# Side-chain swaps in a nanobody against a Tenacibaculum HTH crp-type protein

The target is an HTH crp-type domain-containing protein from an unclassified Tenacibaculum.

Target sequence: MDKRLFEYLKLYTQKKNTNVIKLSHNELSKEIGTTREVISKILKQFELSGIVKLQFKQIELCKTDAYLE

Starting nanobody, numbered sequentially along the chain: QVQLQESGGGLVQAGGSLRLSCAASGNISNIKAYGWYRQAPGKEREFVAGILGGLTFYADSVKGRFTISRDNAKNTVYLQMNSLKPEDTAVYYCAALDAKTGEAYWGQGTQVTVSS

The two are predicted to dock like this:
Amino acid sequence: MDKRLFEYLKLYTQKKNTNVIKLSHNELSKEIGTTREVISKILKQFELSGIVKLQFKQIELCKTDAYLE
Amino acid sequence: QVQLQESGGGLVQAGGSLRLSCAASGNISNIKAYGWYRQAPGKEREFVAGILGGLTFYADSVKGRFTISRDNAKNTVYLQMNSLKPEDTAVYYCAALDAKTGEAYWGQGTQVTVSS
């Protein structure tokens, strides 16, 4: 689920030519095929790990490159 | 409840190295994400490095100089800081997120001071 959401956010930013995702957690849950609660928890993990910044009514994708441990 | 204890901070000359440790204890079975943050006096806390699902992430200002790693047997996350600069001077905080509840936990911080 984490990887699917990350790839969706990357694709979104590429298609829209922006690093800002203006989708609600509920809208993302429909796109991914899960619950809003699951999306919210994954996004908090991404925020802690620096992948995103969670902002008022939007999500900023901060990191598109990941490094193997 | 999760407890995080940072250690390894101190005073170091520019160009030097330090390794910070963050020991996690308590109900840690659902902790999947860890991060290092820092806060300099008069500034907002900023992201430094994160680890999630076998992947690591870095702030642009520390890429190539800092490495986050994890030892699951010791429930400890590390931040190896090389080529330190005076602008790296800050209190460094370890953070963890419970993947099931969404609750964030923070350590009390460890001071890193880099002299010129």

All structures and binding effects are predictions drawn from computer-modelled interfaces, not measurements.

## CDR1 and the target's D2 and Q45

Round 1 tests A33S in the binder's CDR1, where the alanine rests against Q45 on a target helix. Versus the starting design, the A33S variant is probably a much weaker binder. It cannot be placed on the target with confidence, so its contacts are unknown. One inference is that the site suits a methyl group better than a hydroxyl, which is costly to strip of water.

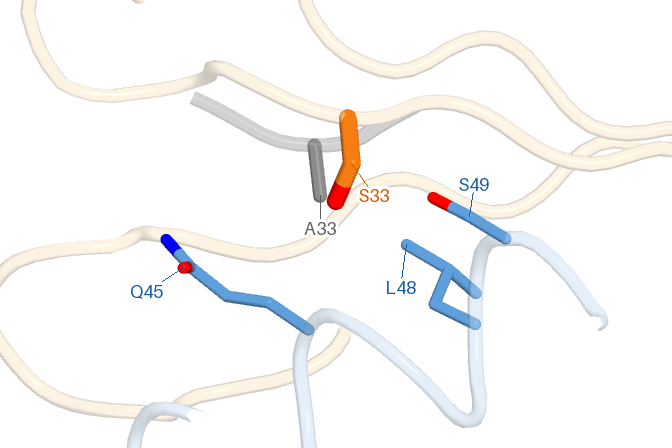
A33S near target Q45, L48 and S49, with the old side chain in gray, the new one in orange and the target's residues in blue. Dashes in these pictures mark polar contacts in a single prediction; the description keeps to bonds found in a majority of the models.

Round 2 makes the neighboring swap, K32S, at a lysine that forms a salt bridge with target D2. With this swap, binding is predicted to fall sharply, and again no reliable binding mode emerges. Serine is short and uncharged, so losing the charge pair is a plausible cause. The starting design remains the incumbent, the best design so far.

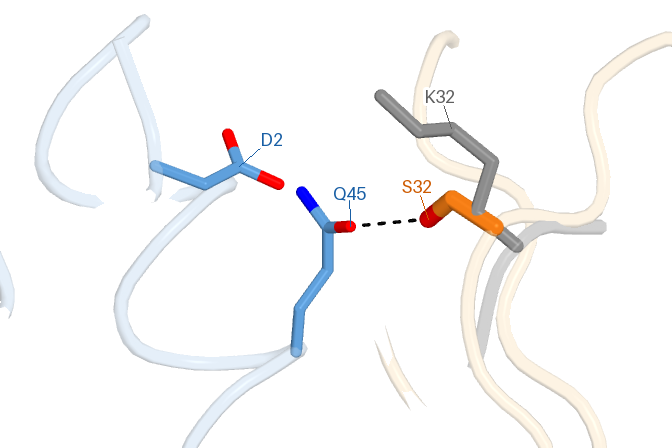
K32S with target residues D2 and Q45.

## The CDR3 and CDR2 loops

Round 3 introduces G102Q in CDR3, where the glycine only grazes target K44. The computed effect on binding is roughly neutral, and the swap is not kept. The glutamine lies against target K41 and K44, and binder L97 picks up target L48. However, binder F57 loses target A66, and the backbone of binder K100 loses its hydrogen bond to K41. The gains and losses may simply cancel.

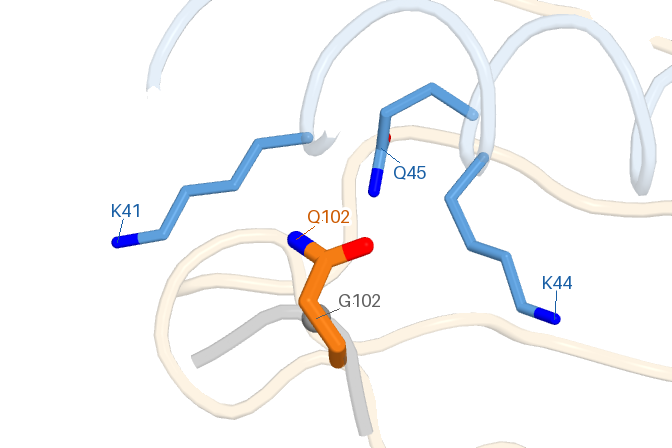
G102Q with target residues K41, K44 and Q45.

Round 4 places G53R in CDR2, at a glycine that makes no consistent contact with the target. The G53R variant is expected to be better able to bind, and it becomes the incumbent. The arginine forms a salt bridge with target D2 and a hydrogen bond to the backbone of E69, the last residue of the target chain. Nearby, binder L52 gains target I51, while binder F57 trades A66 for G50. The benefit likely comes from a long, positively charged side chain reaching two partners that glycine leaves unused.

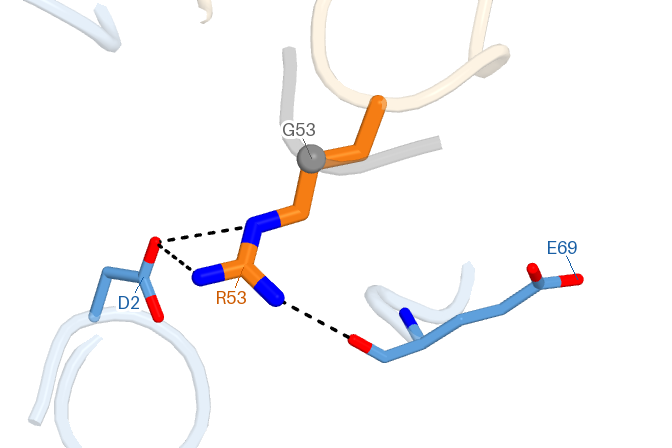
G53R with target residues D2 and E69.

Round 5 tries A99S in CDR3, where the alanine sits at the fringe of target K41 and Q45. The predicted verdict is essentially no change, and the incumbent stands. Serine brushes the same two residues just as lightly, which suggests that its hydroxyl has little to gain or disturb here.

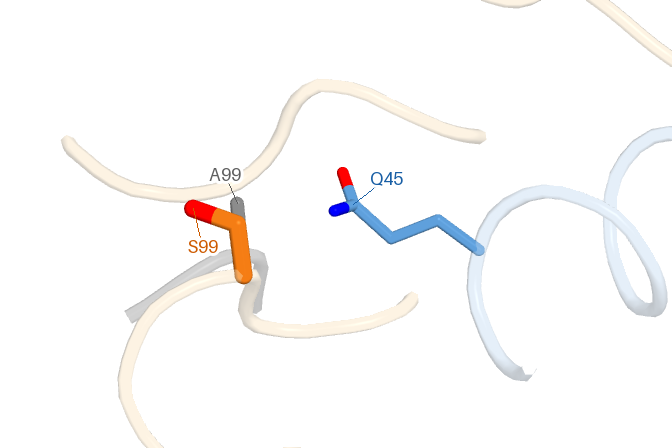
A99S beside target Q45.

## CDR1 facing the target's Q45 and L48

Round 6 applies A33D to the incumbent, replacing the alanine that lies against target Q45. This probably leaves the nanobody binding far less tightly, and the swap is discarded. The modelling settles on no trustworthy complex. As with serine, the likely difficulty is a polar group in a close-fitting site, here with the added cost of burying a charge.

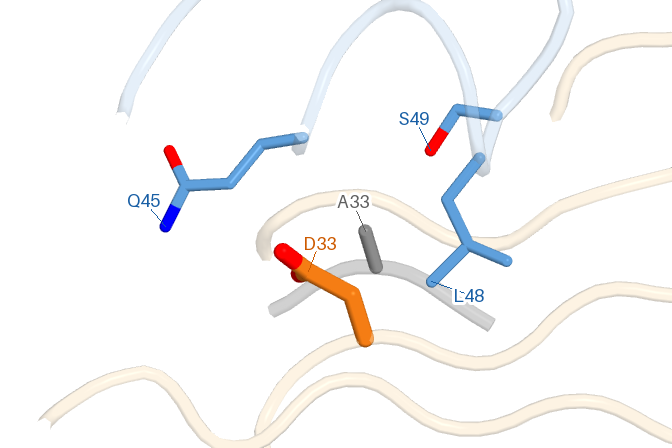
A33D with target residues Q45, L48 and S49.

Round 7 replaces the same alanine, and its contact with Q45, through A33T. Versus the incumbent, this variant is probably the weaker binder, and it is not kept. Threonine hydrogen-bonds to target Q45 and presses against Q45, L48 and S49. Binder Y37, in the framework, gains packing with L48, but binder L52 loses I51.

The added contacts do not explain the decline. Taken together, the three substitutions suggest that position 33 resists extra size and polarity, with threonine's methyl group perhaps softening the penalty.

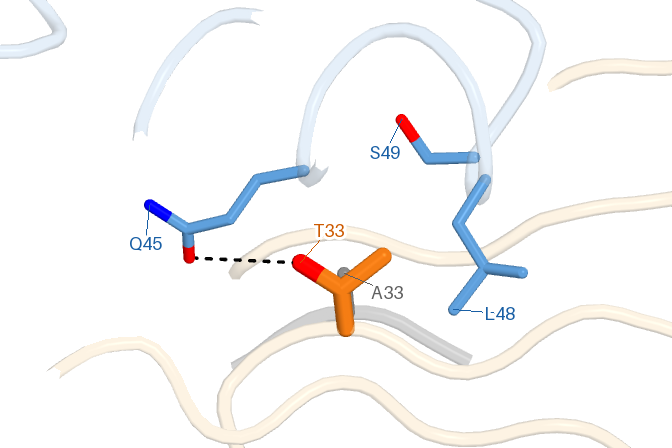
A33T with target residues Q45, L48 and S49.

Round 8 tests G35L, at a CDR1 glycine in only marginal contact with target L48. If leucine goes in, binding is expected to drop steeply, so the glycine stays. No dependable placement is found for the variant. Pairing two leucines can look attractive, but the space next to target L48 may already be too full for another side chain.

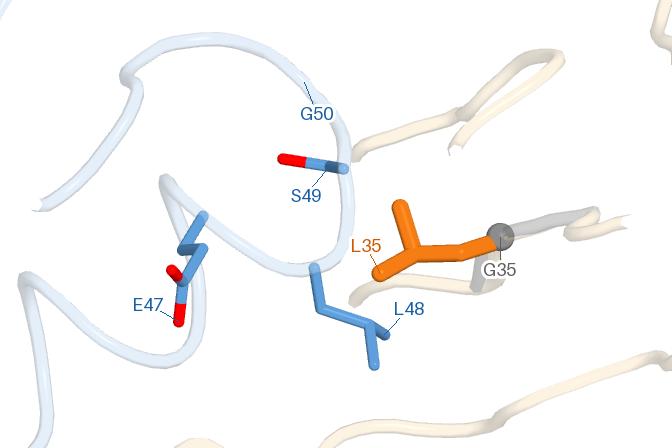
G35L, overlaid on the earlier design's pose, with target residues E47, L48, S49 and G50.

## CDR2 and the ends of the target chain

Round 9 makes R53Q, replacing the arginine that links target D2 with the backbone of E69. The computed call is unfavorable, and the arginine is retained. Glutamine keeps only a glancing contact with D2 and forms neither bond. Polarity alone seems insufficient, and the position probably needs arginine's charge, its reach or both.

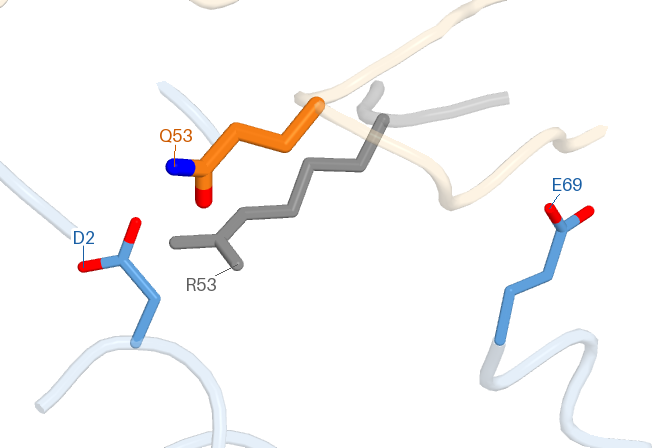
R53Q with target residues D2 and E69.

Round 10 introduces L52Y, where the incumbent's leucine nestles against target F46, I51 and L68. The L52Y variant is predicted to be much better able to bind, and it takes over as the incumbent. Tyrosine keeps all three hydrophobic partners, extends the packing to target D2 and Q45, and hydrogen-bonds to D2. Elsewhere, binder K32 regains the salt bridge with D2 seen in the starting design, and binder Y37 gains contact with target L48.

The site is largely nonpolar, with an acidic residue at its edge. Tyrosine probably suits it because the ring covers the nonpolar surface while the hydroxyl reaches the acid.

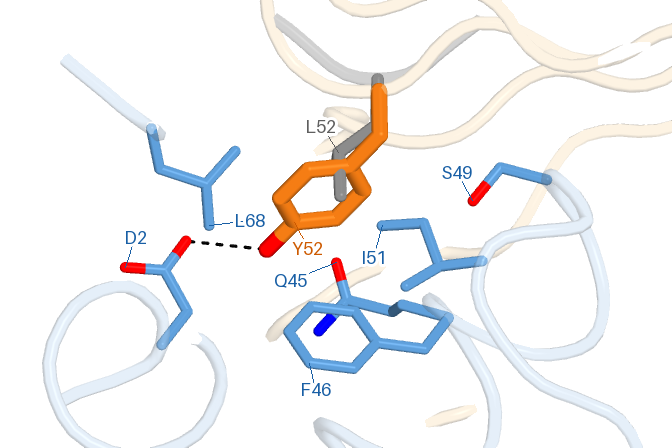
L52Y with target residues D2, Q45, F46, S49, I51 and L68.

## CDR3 and CDR2 along the target's helix and loops

Round 11 repeats A99S, now in the design carrying Y52 and R53, where the alanine still just skims target K41 and Q45. The modelled verdict is again no real change, and the swap is left out. Serine makes the same faint contacts. Agreement across two backgrounds supports the view that this position is indifferent to the choice between these small residues.

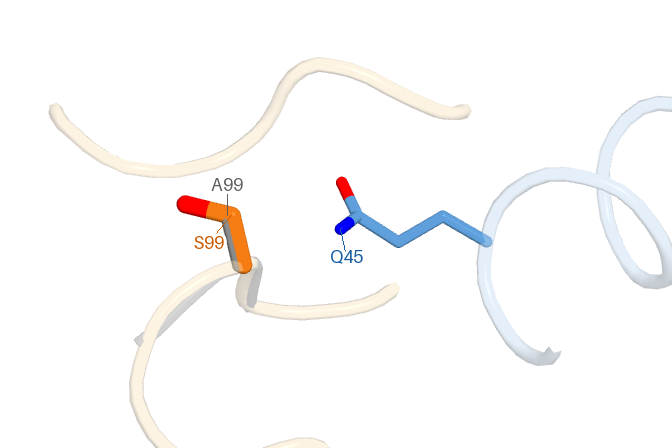
A99S beside target Q45.

Round 12 tests R53P, at the arginine bonded to target D2 and the E69 backbone. Proline probably leaves the nanobody binding much less tightly, and it is rejected. It makes no lasting contact with the target. Like glycine and glutamine, it lacks both of arginine's bonds. Its ring also restricts the backbone, which could strain the loop beside binder Y52 and deepen the loss.

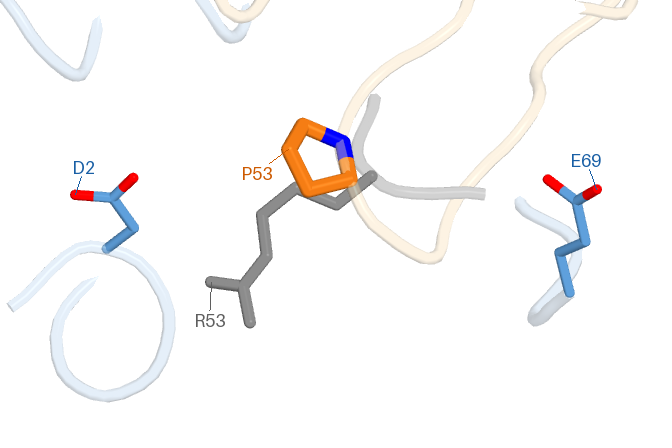
R53P with target residues D2 and E69.

Round 13 makes F57N in CDR2, where the phenylalanine lies across target loop residues G50, I51 and K63. Versus the incumbent, the F57N variant is probably the stronger binder, and it is carried forward. Asparagine stays against G50 and I51 and adds a hydrogen bond to the backbone of target S49. The contact with K63 passes to binder L55. Backbone groups near the end of a helix often lack partners, so a compact amide may serve better here than an aromatic ring.

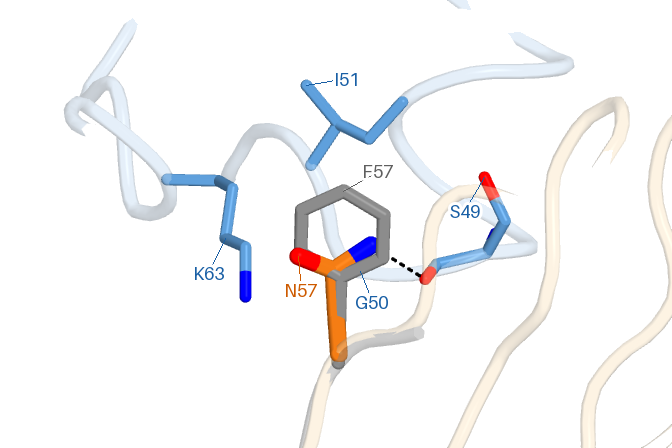
F57N with target residues S49, G50, I51 and K63.

Round 14 tries T101Q in CDR3, at a threonine that scarcely reaches target K41. With this swap, binding is predicted to stay about flat, and the incumbent is unchanged. The longer glutamine is no more engaged with K41. Both side chains probably face mostly solvent, where one neutral polar group does about as well as another.

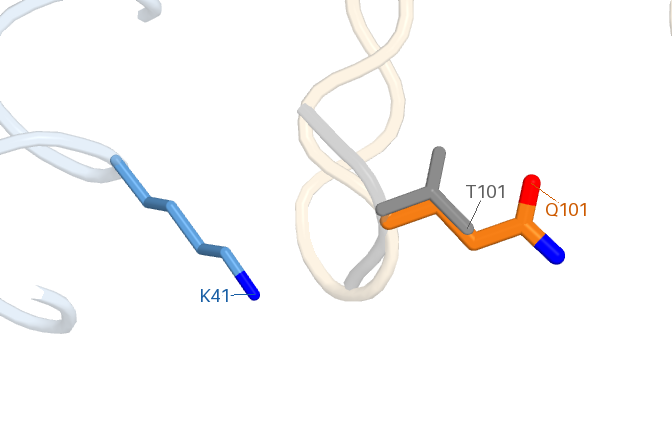
T101Q beside target K41.

Round 15 introduces L97E, also in CDR3, where the leucine leans on target K44 and Q45. The computed call is neutral, so the leucine remains. Glutamate rests on the same two residues but forms no salt bridge, despite the nearby lysine. Its carbon stem may supply much of the packing that leucine provides, while the charge brings no evident benefit.

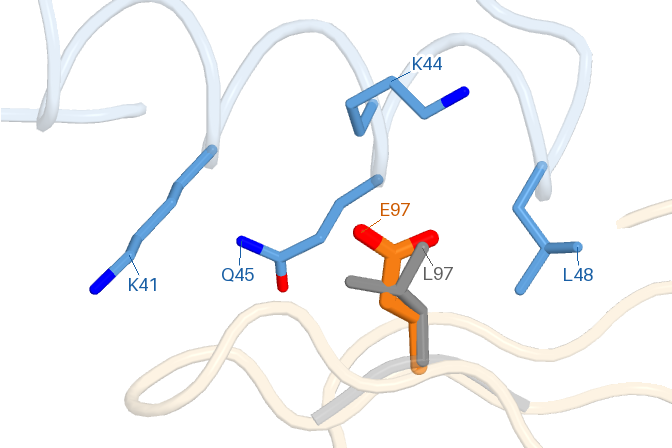
L97E with target residues K41, K44, Q45 and L48.

## The target's L48 and F46 surfaces

Round 16 tests G35W, at the CDR1 glycine that lightly brushes target L48. The G35W variant is expected to be far less able to bind, and it is set aside. Tryptophan does pack against L48, as does binder L97. However, binder Y37 loses both its packing with L48 and its hydrogen bond to that residue's backbone, and binder A33 loses target Q45. The bulky ring appears to displace established contacts, consistent with the crowding inferred for leucine.

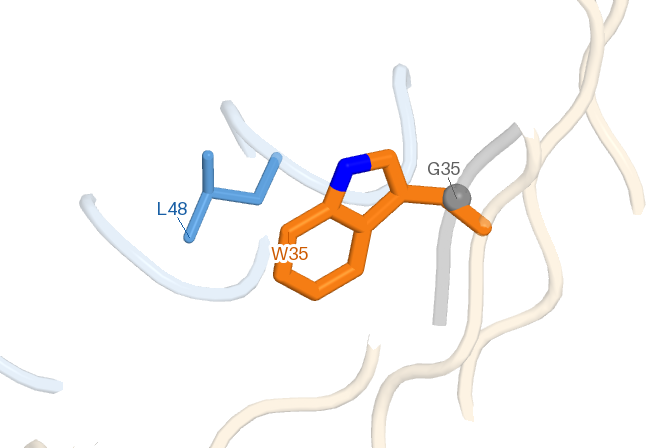
G35W beside target L48.

Round 17 makes Y52E, replacing the tyrosine that hydrogen-bonds to target D2 and lies against D2, Q45, F46, I51 and L68. The predicted verdict is severe impairment, and the tyrosine stays. The variant yields no credible arrangement on the target. Glutamate would put a negative charge on a hydrophobic patch and close to the like-charged D2, which plausibly explains why it fares so differently from leucine and tyrosine.

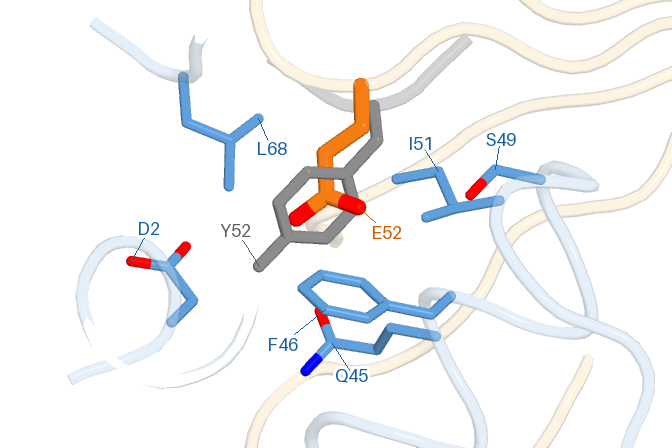
Y52E, overlaid on the earlier design's pose, with target residues D2, Q45, F46, S49, I51 and L68.

## What the target favors

The best design is the incumbent from round 13, which carries G53R, L52Y and F57N, all in CDR2. It is predicted to bind far better than the starting nanobody, and its interface is modelled with confidence.

Final sequence: QVQLQESGGGLVQAGGSLRLSCAASGNISNIKAYGWYRQAPGKEREFVAGIYRGLTNYADSVKGRFTISRDNAKNTVYLQMNSLKPEDTAVYYCAALDAKTGEAYWGQGTQVTVSS

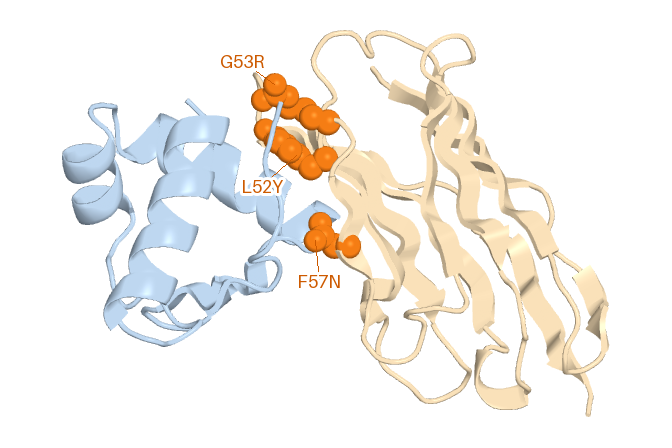
The final complex, with the target in pale blue, the binder in pale orange and the side chains that differ from the start as orange spheres.

The predictions favor a binder that surrounds target D2 while covering the adjacent hydrophobic patch. Binder K32 and R53 supply long, positive side chains for D2, and R53 also reaches the E69 backbone. Position 52 does best with tyrosine, which spans target F46, I51 and L68 and bonds to D2. At position 57, a compact hydrogen-bonding amide facing the S49 backbone is preferred to phenylalanine.

Other binder residues support the modelled interface, although no swap tests them. L55 lies against target F6, I51, K63, A66 and L68, and F47 against S49 and G50. Y37 and A95 meet L48, while the backbones of T56 and K100 hydrogen-bond to K63 and K41, respectively.

Facing the target's Q45 and L48, the predictions favor minimal side chains, with alanine at binder position 33 and glycine at 35. The CDR3 positions 97, 99, 101 and 102 tolerate the swaps tried but show no clear gain. The changes to avoid, on these predictions, are polar groups at 33, bulk at 35, an acid at 52, and loss of the positive side chain at 32 or 53.